An aspartate on an exposed β-strand, with a glutamate and an arginine lined up beside it, marks the site considered here on a thioesterase from Actinomycetes. The binder is a nanobody. Every structure described, and every gain, loss or tie, is estimated by computation and has not been measured.

Target sequence: MMNAAMEQTIPPAHKMGIKVVEAGRGHGVASVPIKGNGNHFGVVYAGVQFTVAEMLGGVIALATFDPAKYYPLVKNVDIKFTGMARSDLRAEADLGEDDIARIEAEAAEKGKADFVLDAVVSDEGGQTVSVTHGLYQLRAHGR

Starting nanobody: QVQLVESGGGLVQPGRSLRLSCAASGYTISSKRVAWYRQAPGKQRELVASISINGYIYYADSVKGRFTISRDNGKNTVYLQMNSLKPEDTAVYYCNVPQDQYWGQGTQVTVSS

Backbone model:
Amino acid sequence: MMNAAMEQTIPPAHKMGIKVVEAGRGHGVASVPIKGNGNHFGVVYAGVQFTVAEMLGGVIALATFDPAKYYPLVKNVDIKFTGMARSDLRAEADLGEDDIARIEAEAAEKGKADFVLDAVVSDEGGQTVSVTHGLYQLRAHGR
Amino acid sequence: QVQLVESGGGLVQPGRSLRLSCAASGYTISSKRVAWYRQAPGKQRELVASISINGYIYYADSVKGRFTISRDNGKNTVYLQMNSLKPEDTAVYYCNVPQDQYWGQGTQVTVSS
Repeated sequence: MMNAAMEQTIPPAHKMGIKVVEAGRGHGVASVPIKGNGNHFGVVYAGVQFTVAEMLGGVIALATFDPAKYYPLVKNVDIKFTGMARSDLRAEADLGEDDIARIEAEAAEKGKADFVLDAVVSDEGGQTVSVTHGLYQLRAHGR
Repeated sequence: QVQLVESGGGLVQPGRSLRLSCAASGYTISSKRVAWYRQAPGKQRELVASISINGYIYYADSVKGRFTISRDNGKNTVYLQMNSLKPEDTAVYYCNVPQDQYWGQGTQVTVSS
């Protein structure tokens, strides 16, 4: 369902072959193939790693908060490259229940609320190859 | 000062069980993904299991159905219950927080007749 919308909403991510693997309340997983995304060293390009991790903010927000009331924006993302990305990659991030409650209450009251997502990008052997610390914002429509 | 301390390893016969613990100090693990890795001599370290802050769980195919990861946030501890142990499970087991790159010192598990 979200994968069908990706071509229209984030064409570059779709062209990279990014797929949403799981999406639920406070949880998101996406994958990206190395084929077509490697650099001349056979490592997944840093921008592709950034994209598969960063897009989880949108995935999680749409799966967690009512899209008729709210929409997400990204404000800042730090990425650290901690290993060599030599395979297809999987990115995963979570948002805890206490955070979800605080974010929704604040967005309902003030029209917006900031939130943090920490994503882990791993290779097919389960080794961490990059991590992100992303600052996002949930915004109420019409406010 | 952050420490992750694994315990519960040992020498056991095939078919037996062990429960590993990863206790954190100087650090609250309830807001973090925690993973168990293992490394046998001469082999690459491999992911065994992980648990997210919301309880989403991953298991490697080689341990699925036999191992159970869990957390007790009240004790700031993550567990790995290892049932039906096989010689192939022999390794040093490490607790890891991927986001912050914290690693424990490891606990040896040896499964041998």

Numbering runs sequentially along each chain, without an antibody scheme. The aspartate is target D94, which joins E92 in salt bridges to R33 of the nanobody's CDR1. CDR2 lies against target G26, H27 and D94 to G96, while CDR3 reaches T82, D118, V120 and T132. All changes are in the nanobody, and each mutant is compared with the reference, the best design up to that point.

## R33K/P98G

Binder R33 pairs with target E92 and D94, and P98 in CDR3 rests on target V120. The predicted effect of replacing both is strongly negative, and no reliable binding mode emerges. Shorter reach at 33 or a looser loop at 98 could be responsible.

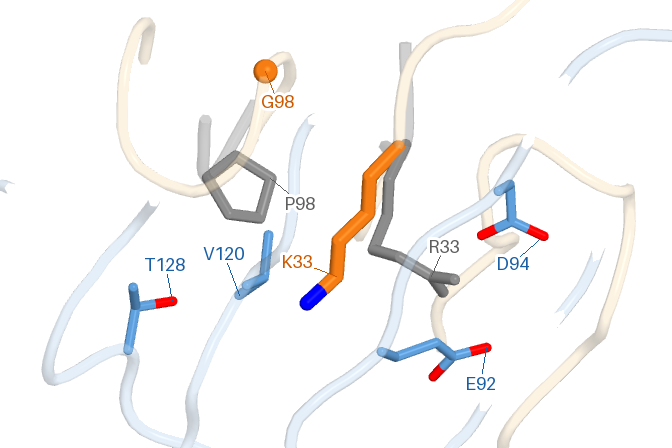
R33K/P98G overlaid on the reference pose, with old side chains gray, new ones orange, and target E92, D94, V120 and T128 blue. Dashes in these pictures mark polar contacts in a single prediction; the discussion ignores those that don't recur across predictions.

## Y58D

Y58 in CDR2 has no consistent contact with the target. With aspartate there, predicted binding is stronger, and this mutant becomes the reference. D58 forms a salt bridge with target R90, an attraction that apparently outweighs the nearby like charge of target E92.

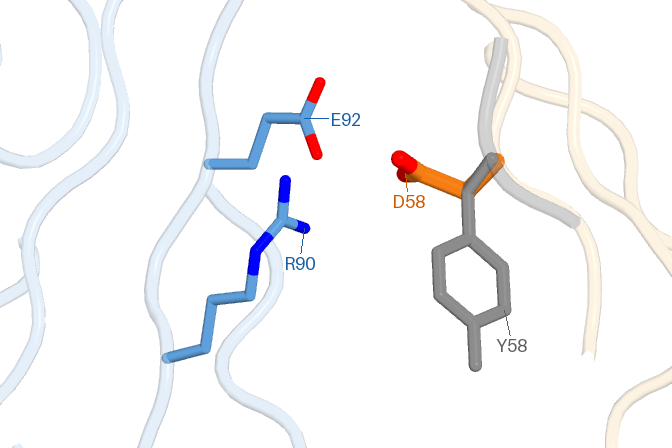
Y58D beside target R90 and E92.

## R33Q/Y56S

This mutant neutralizes the partner of target E92 and D94 and removes the CDR2 ring that lies on target H27. It comes out far behind in the prediction, with no well-defined complex. Lost charge pairing and lost packing are both plausible causes.

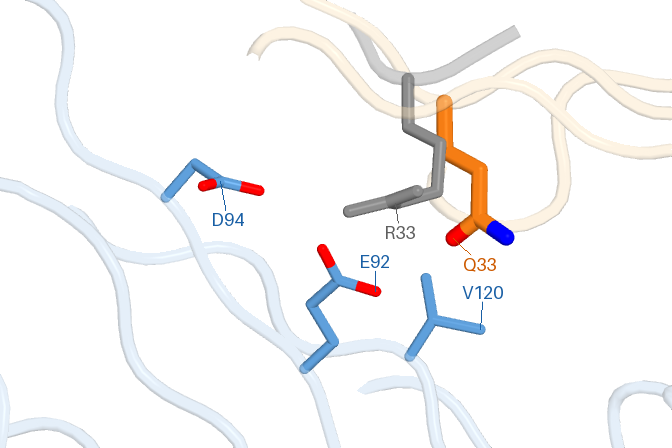
R33Q with target E92, D94 and V120.

## I53A

I53 in CDR2 leans against target D94 and L95. Trimming it to alanine is predicted to be beneficial, and the change is kept. A53 has no steady contact, but binder N54 trades hydrogen bonds to the target's G26 and L95 backbone for one to D94, and settles against G96. Binder Q99 moves its backbone hydrogen bond from target T132 to A119. Less bulk may let the loop sit more comfortably around D94.

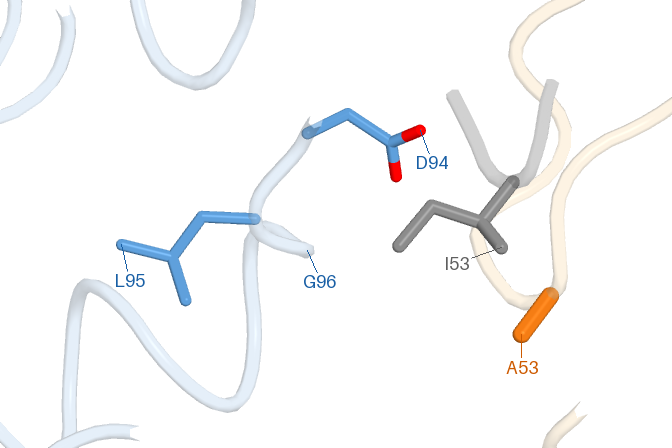
I53A next to target D94, L95 and G96.

## S52T/P98V

S52 in CDR2 hydrogen-bonds to target D94, and binder P98 contacts target V120. Placing β-branched residues at both is predicted to be highly deleterious, and the nanobody cannot be positioned with confidence. Threonine may crowd D94, or CDR3 may need the rigidity of proline.

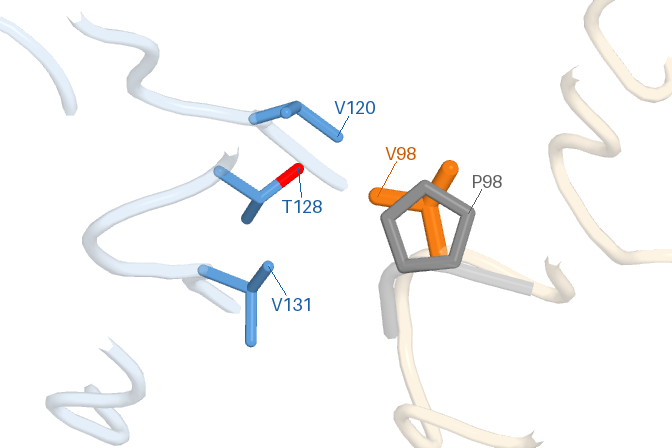
P98V superimposed on the reference pose, near target V120, T128 and V131.

## Y56D/D58E

Binder Y56 lies against target H27 and D94, while D58 pairs with target R90. Predicted binding is much weaker after the two changes, and no dependable structure results. One likely liability is an added carboxylate, in place of a ring, beside the target's acidic residues.

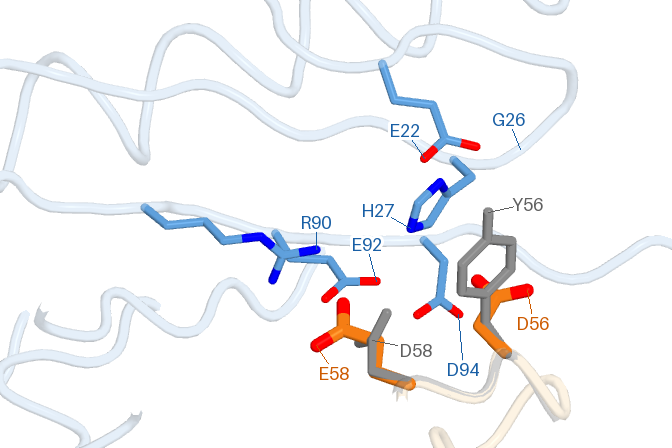
Y56D/D58E on the reference pose, with target E22, G26, H27, R90, E92 and D94.

## Y56H

Here only the ring touching target H27 and D94 is exchanged. The predicted effect is negative. H56 keeps the H27 contact but loses D94, and binder N54 returns from D94 to its earlier backbone partners. The smaller ring probably covers this surface less well than tyrosine does.

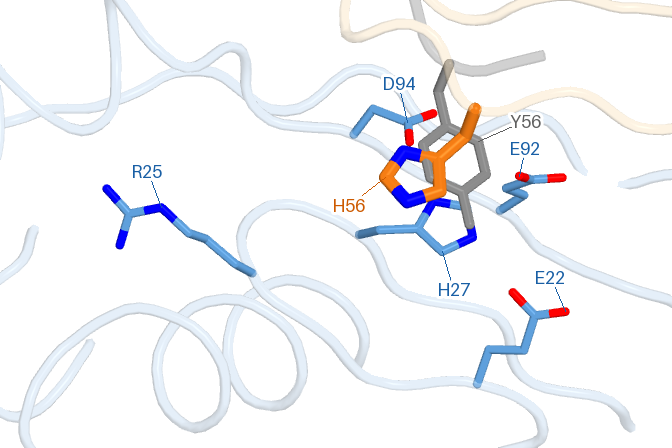
Y56H among target E22, R25, H27, E92 and D94.

## S52G/N54S

Binder S52 and N54 both hydrogen-bond to target D94, and N54 also touches target G96. The mutant with both shortened comes out ahead in the prediction and is the new reference. G52 only grazes D94, while S54 keeps a hydrogen bond to it and contacts target G26. Binder K32 regains a salt bridge to target D118 seen in the starting design. A slimmer loop may seat better, though neither change can be credited alone.

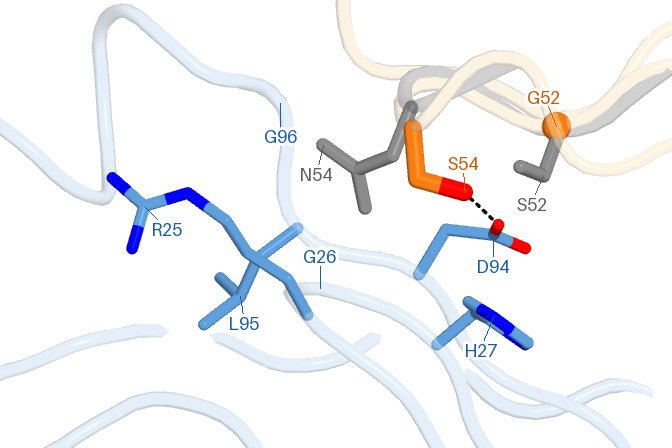
S52G/N54S, with the old binder laid onto the new pose, near target G26, H27 and D94 to G96.

## Y56E/D58E

Binder Y56 now covers target E22, H27 and V29, and D58 still pairs with target R90. Glutamate at both positions has a large negative predicted effect, leaving no credible pose. Lost ring packing and repulsion from target E22 are likely contributors, while the cost of lengthening D58 is unresolved.

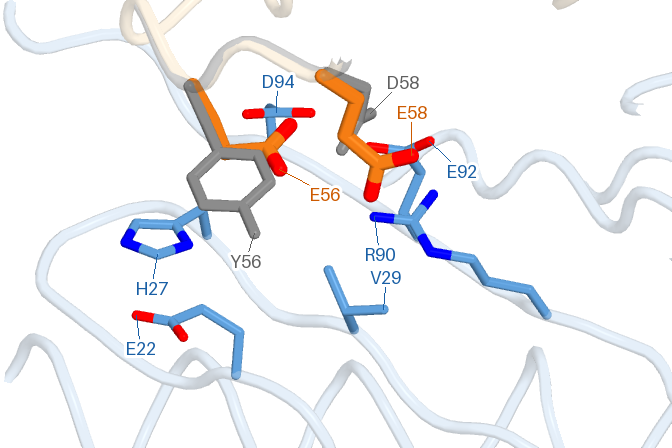
Y56E/D58E on the reference pose, with target E22, H27, V29, R90, E92 and D94.

## S54G

Binder S54 touches target G26 and hydrogen-bonds to D94. Removing its side chain is predicted to be about neutral, and the reference keeps serine. The binder's backbone from 53 to 56 now hydrogen-bonds to D94. Main-chain NH groups often cradle carboxylates, and here they may compensate for the missing hydroxyl.

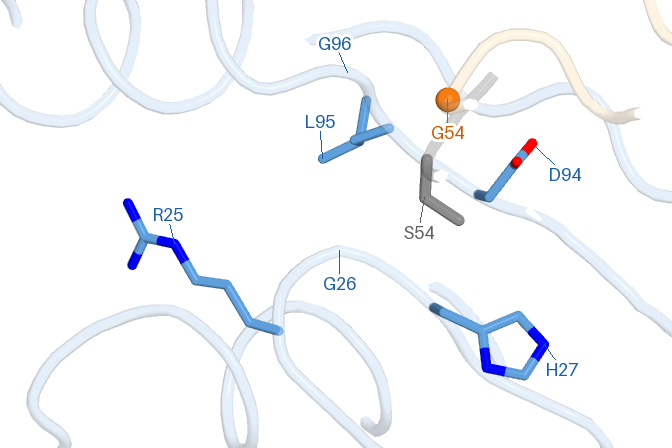
S54G with target R25 to H27 and D94 to G96.

## R33K

The arginine spanning target E92 and D94 becomes lysine, preserving the charge. Predicted binding is weaker. K33 pairs with E92 alone and sits near the like charge of target R90. Arginine's longer, forked side chain seems better able to serve two carboxylates at once.

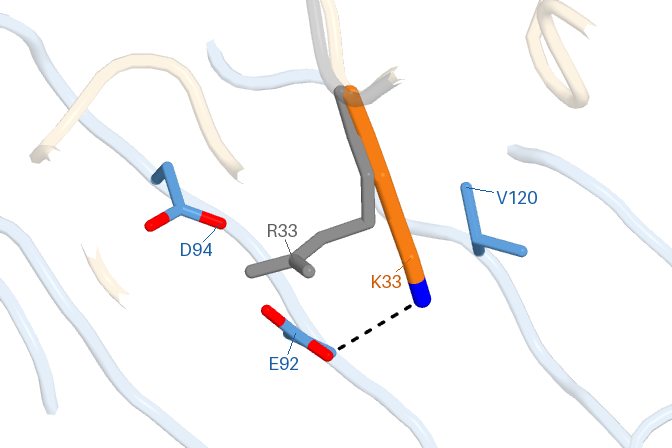
R33K facing target E92, D94 and V120.

## R33I/G52S

Binder R33 bridges to target E92 and D94, whereas G52 just brushes D94. This pair of changes falls far behind in the prediction. I33 touches E92 without a salt bridge, and binder D58 loses target R90, although S52 hydrogen-bonds to D94. Since earlier references carry S52, the lost charge pairs are the likelier cause.

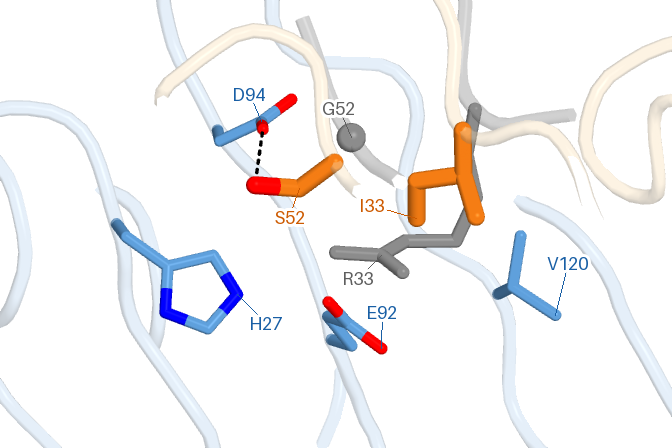
R33I/G52S with target H27, E92, D94 and V120.

## A53F/Y56N

Binder A53 makes only glancing contact with target D94 to G96, and Y56 rests on target E22, H27 and V29. The combination is predicted to be severely deleterious, with no convincing bound arrangement. Phenylalanine may be too large where trimming isoleucine helps, and asparagine probably cannot replace the ring at 56.

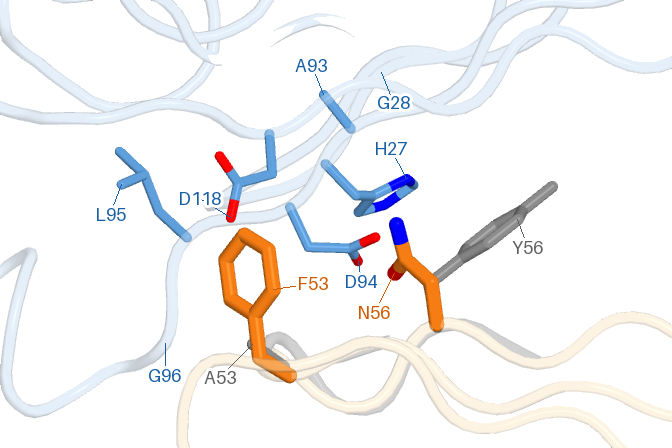
A53F/Y56N on the reference pose, near target H27, G28, A93 to G96 and D118.

## Y56D/D58I

These changes remove the ring over target E22, H27 and V29 and the carboxylate paired with target R90. Predicted binding is far weaker, and the nanobody's placement is uncertain. In effect, a negative charge moves from a basic partner to acidic surroundings, which is probably unfavorable at both positions.

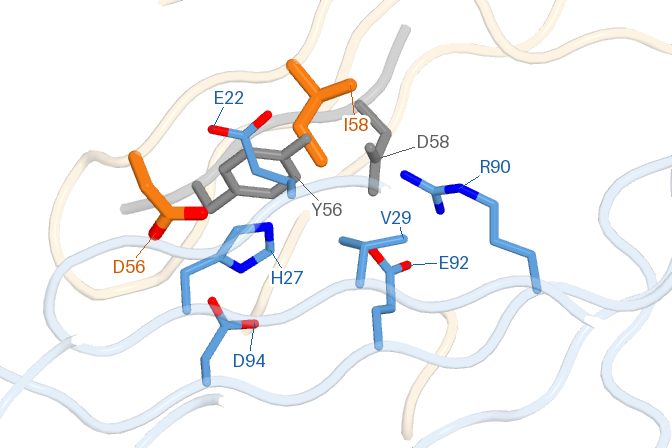
Y56D/D58I with target E22, H27, V29, R90, E92 and D94.

## A53G/S54N

Binder A53 skims target D94 to G96, and S54 hydrogen-bonds to D94. The predicted effect is sharply negative. N54 still touches D94 but bonds instead to the backbone of target G26, and binder Y56 gains a hydrogen bond to target E22. These modest shifts do not explain so large a loss, though glycine's flexibility may contribute.

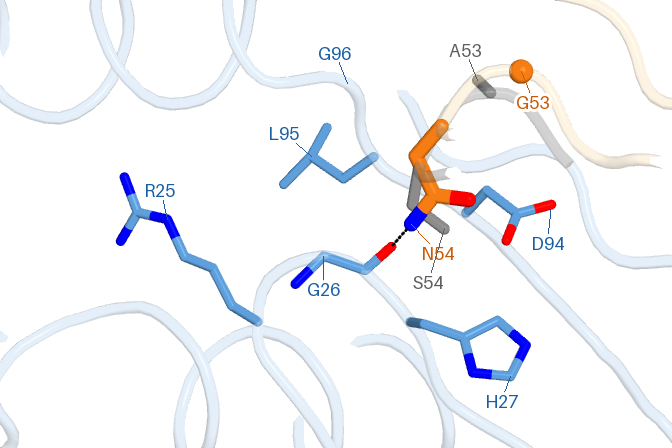
A53G/S54N beside target R25 to H27 and D94 to G96.

## G52F/D58S

Binder G52 scarcely meets target D94, and D58 pairs with target R90. The mutant comes out far behind in the prediction. F52 presses against target H27, V29 and D94, while S58 merely grazes E22. The nanobody shifts, gaining framework contacts at target G125 and G126 but losing the salt bridges from its K32 to D118 and R33 to D94. The new ring may act as a wedge, compounding the loss of the R90 pair.

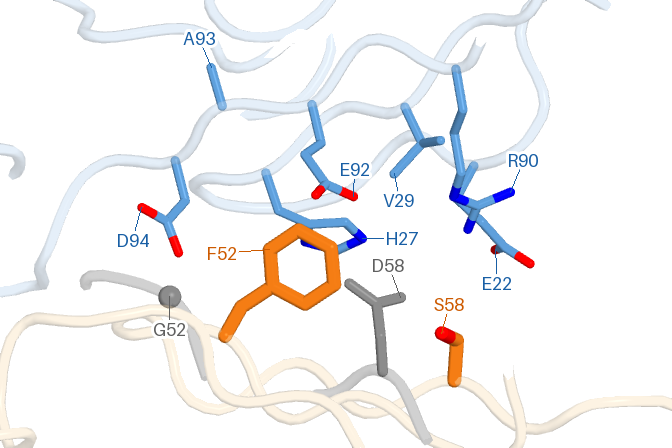
G52F/D58S with target E22, H27, V29, R90 and E92 to D94.

## What the site favors

The best design carries S52G/I53A/N54S/Y58D, all in CDR2. Its modelled interface is confident, and its predicted binding is much stronger than that of the starting nanobody.

Final sequence: QVQLVESGGGLVQPGRSLRLSCAASGYTISSKRVAWYRQAPGKQRELVASIGASGYIDYADSVKGRFTISRDNGKNTVYLQMNSLKPEDTAVYYCNVPQDQYWGQGTQVTVSS

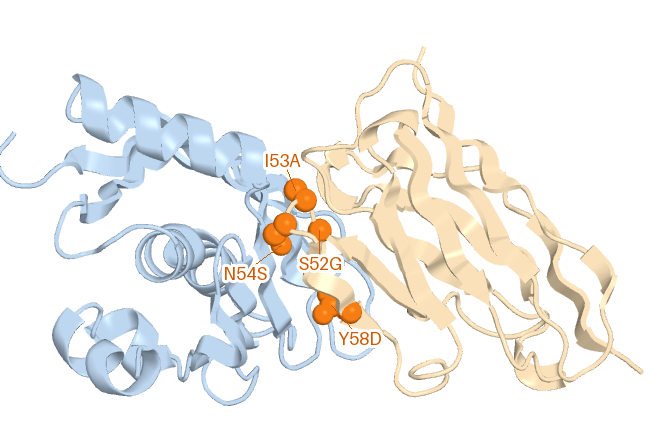
The final complex, with the target pale blue, the nanobody pale orange and side chains that differ from the start as orange spheres.

The predictions favor a binder that complements the target's charged row of R90, E92 and D94: arginine at 33 for the two acids, and aspartate at 58 for R90. They prefer tyrosine at 56, over target E22, H27 and V29. Around D94 they favor a compact loop, with glycine at 52, alanine at 53 and either serine or glycine at 54, offering hydrogen bonds from side chain or backbone.

Binder K32, P98, Q99 and Q101 complete the modelled interface, along with framework Y37, R45 and L47 on target G126 and Q127, but none is varied alone. The predictions disfavor even the conservative choices of lysine at 33 and histidine at 56. On the less direct evidence of double mutants, they also argue against a neutral residue at 33, an acid at 56, bulky rings at 52 or 53, and giving up proline at 98.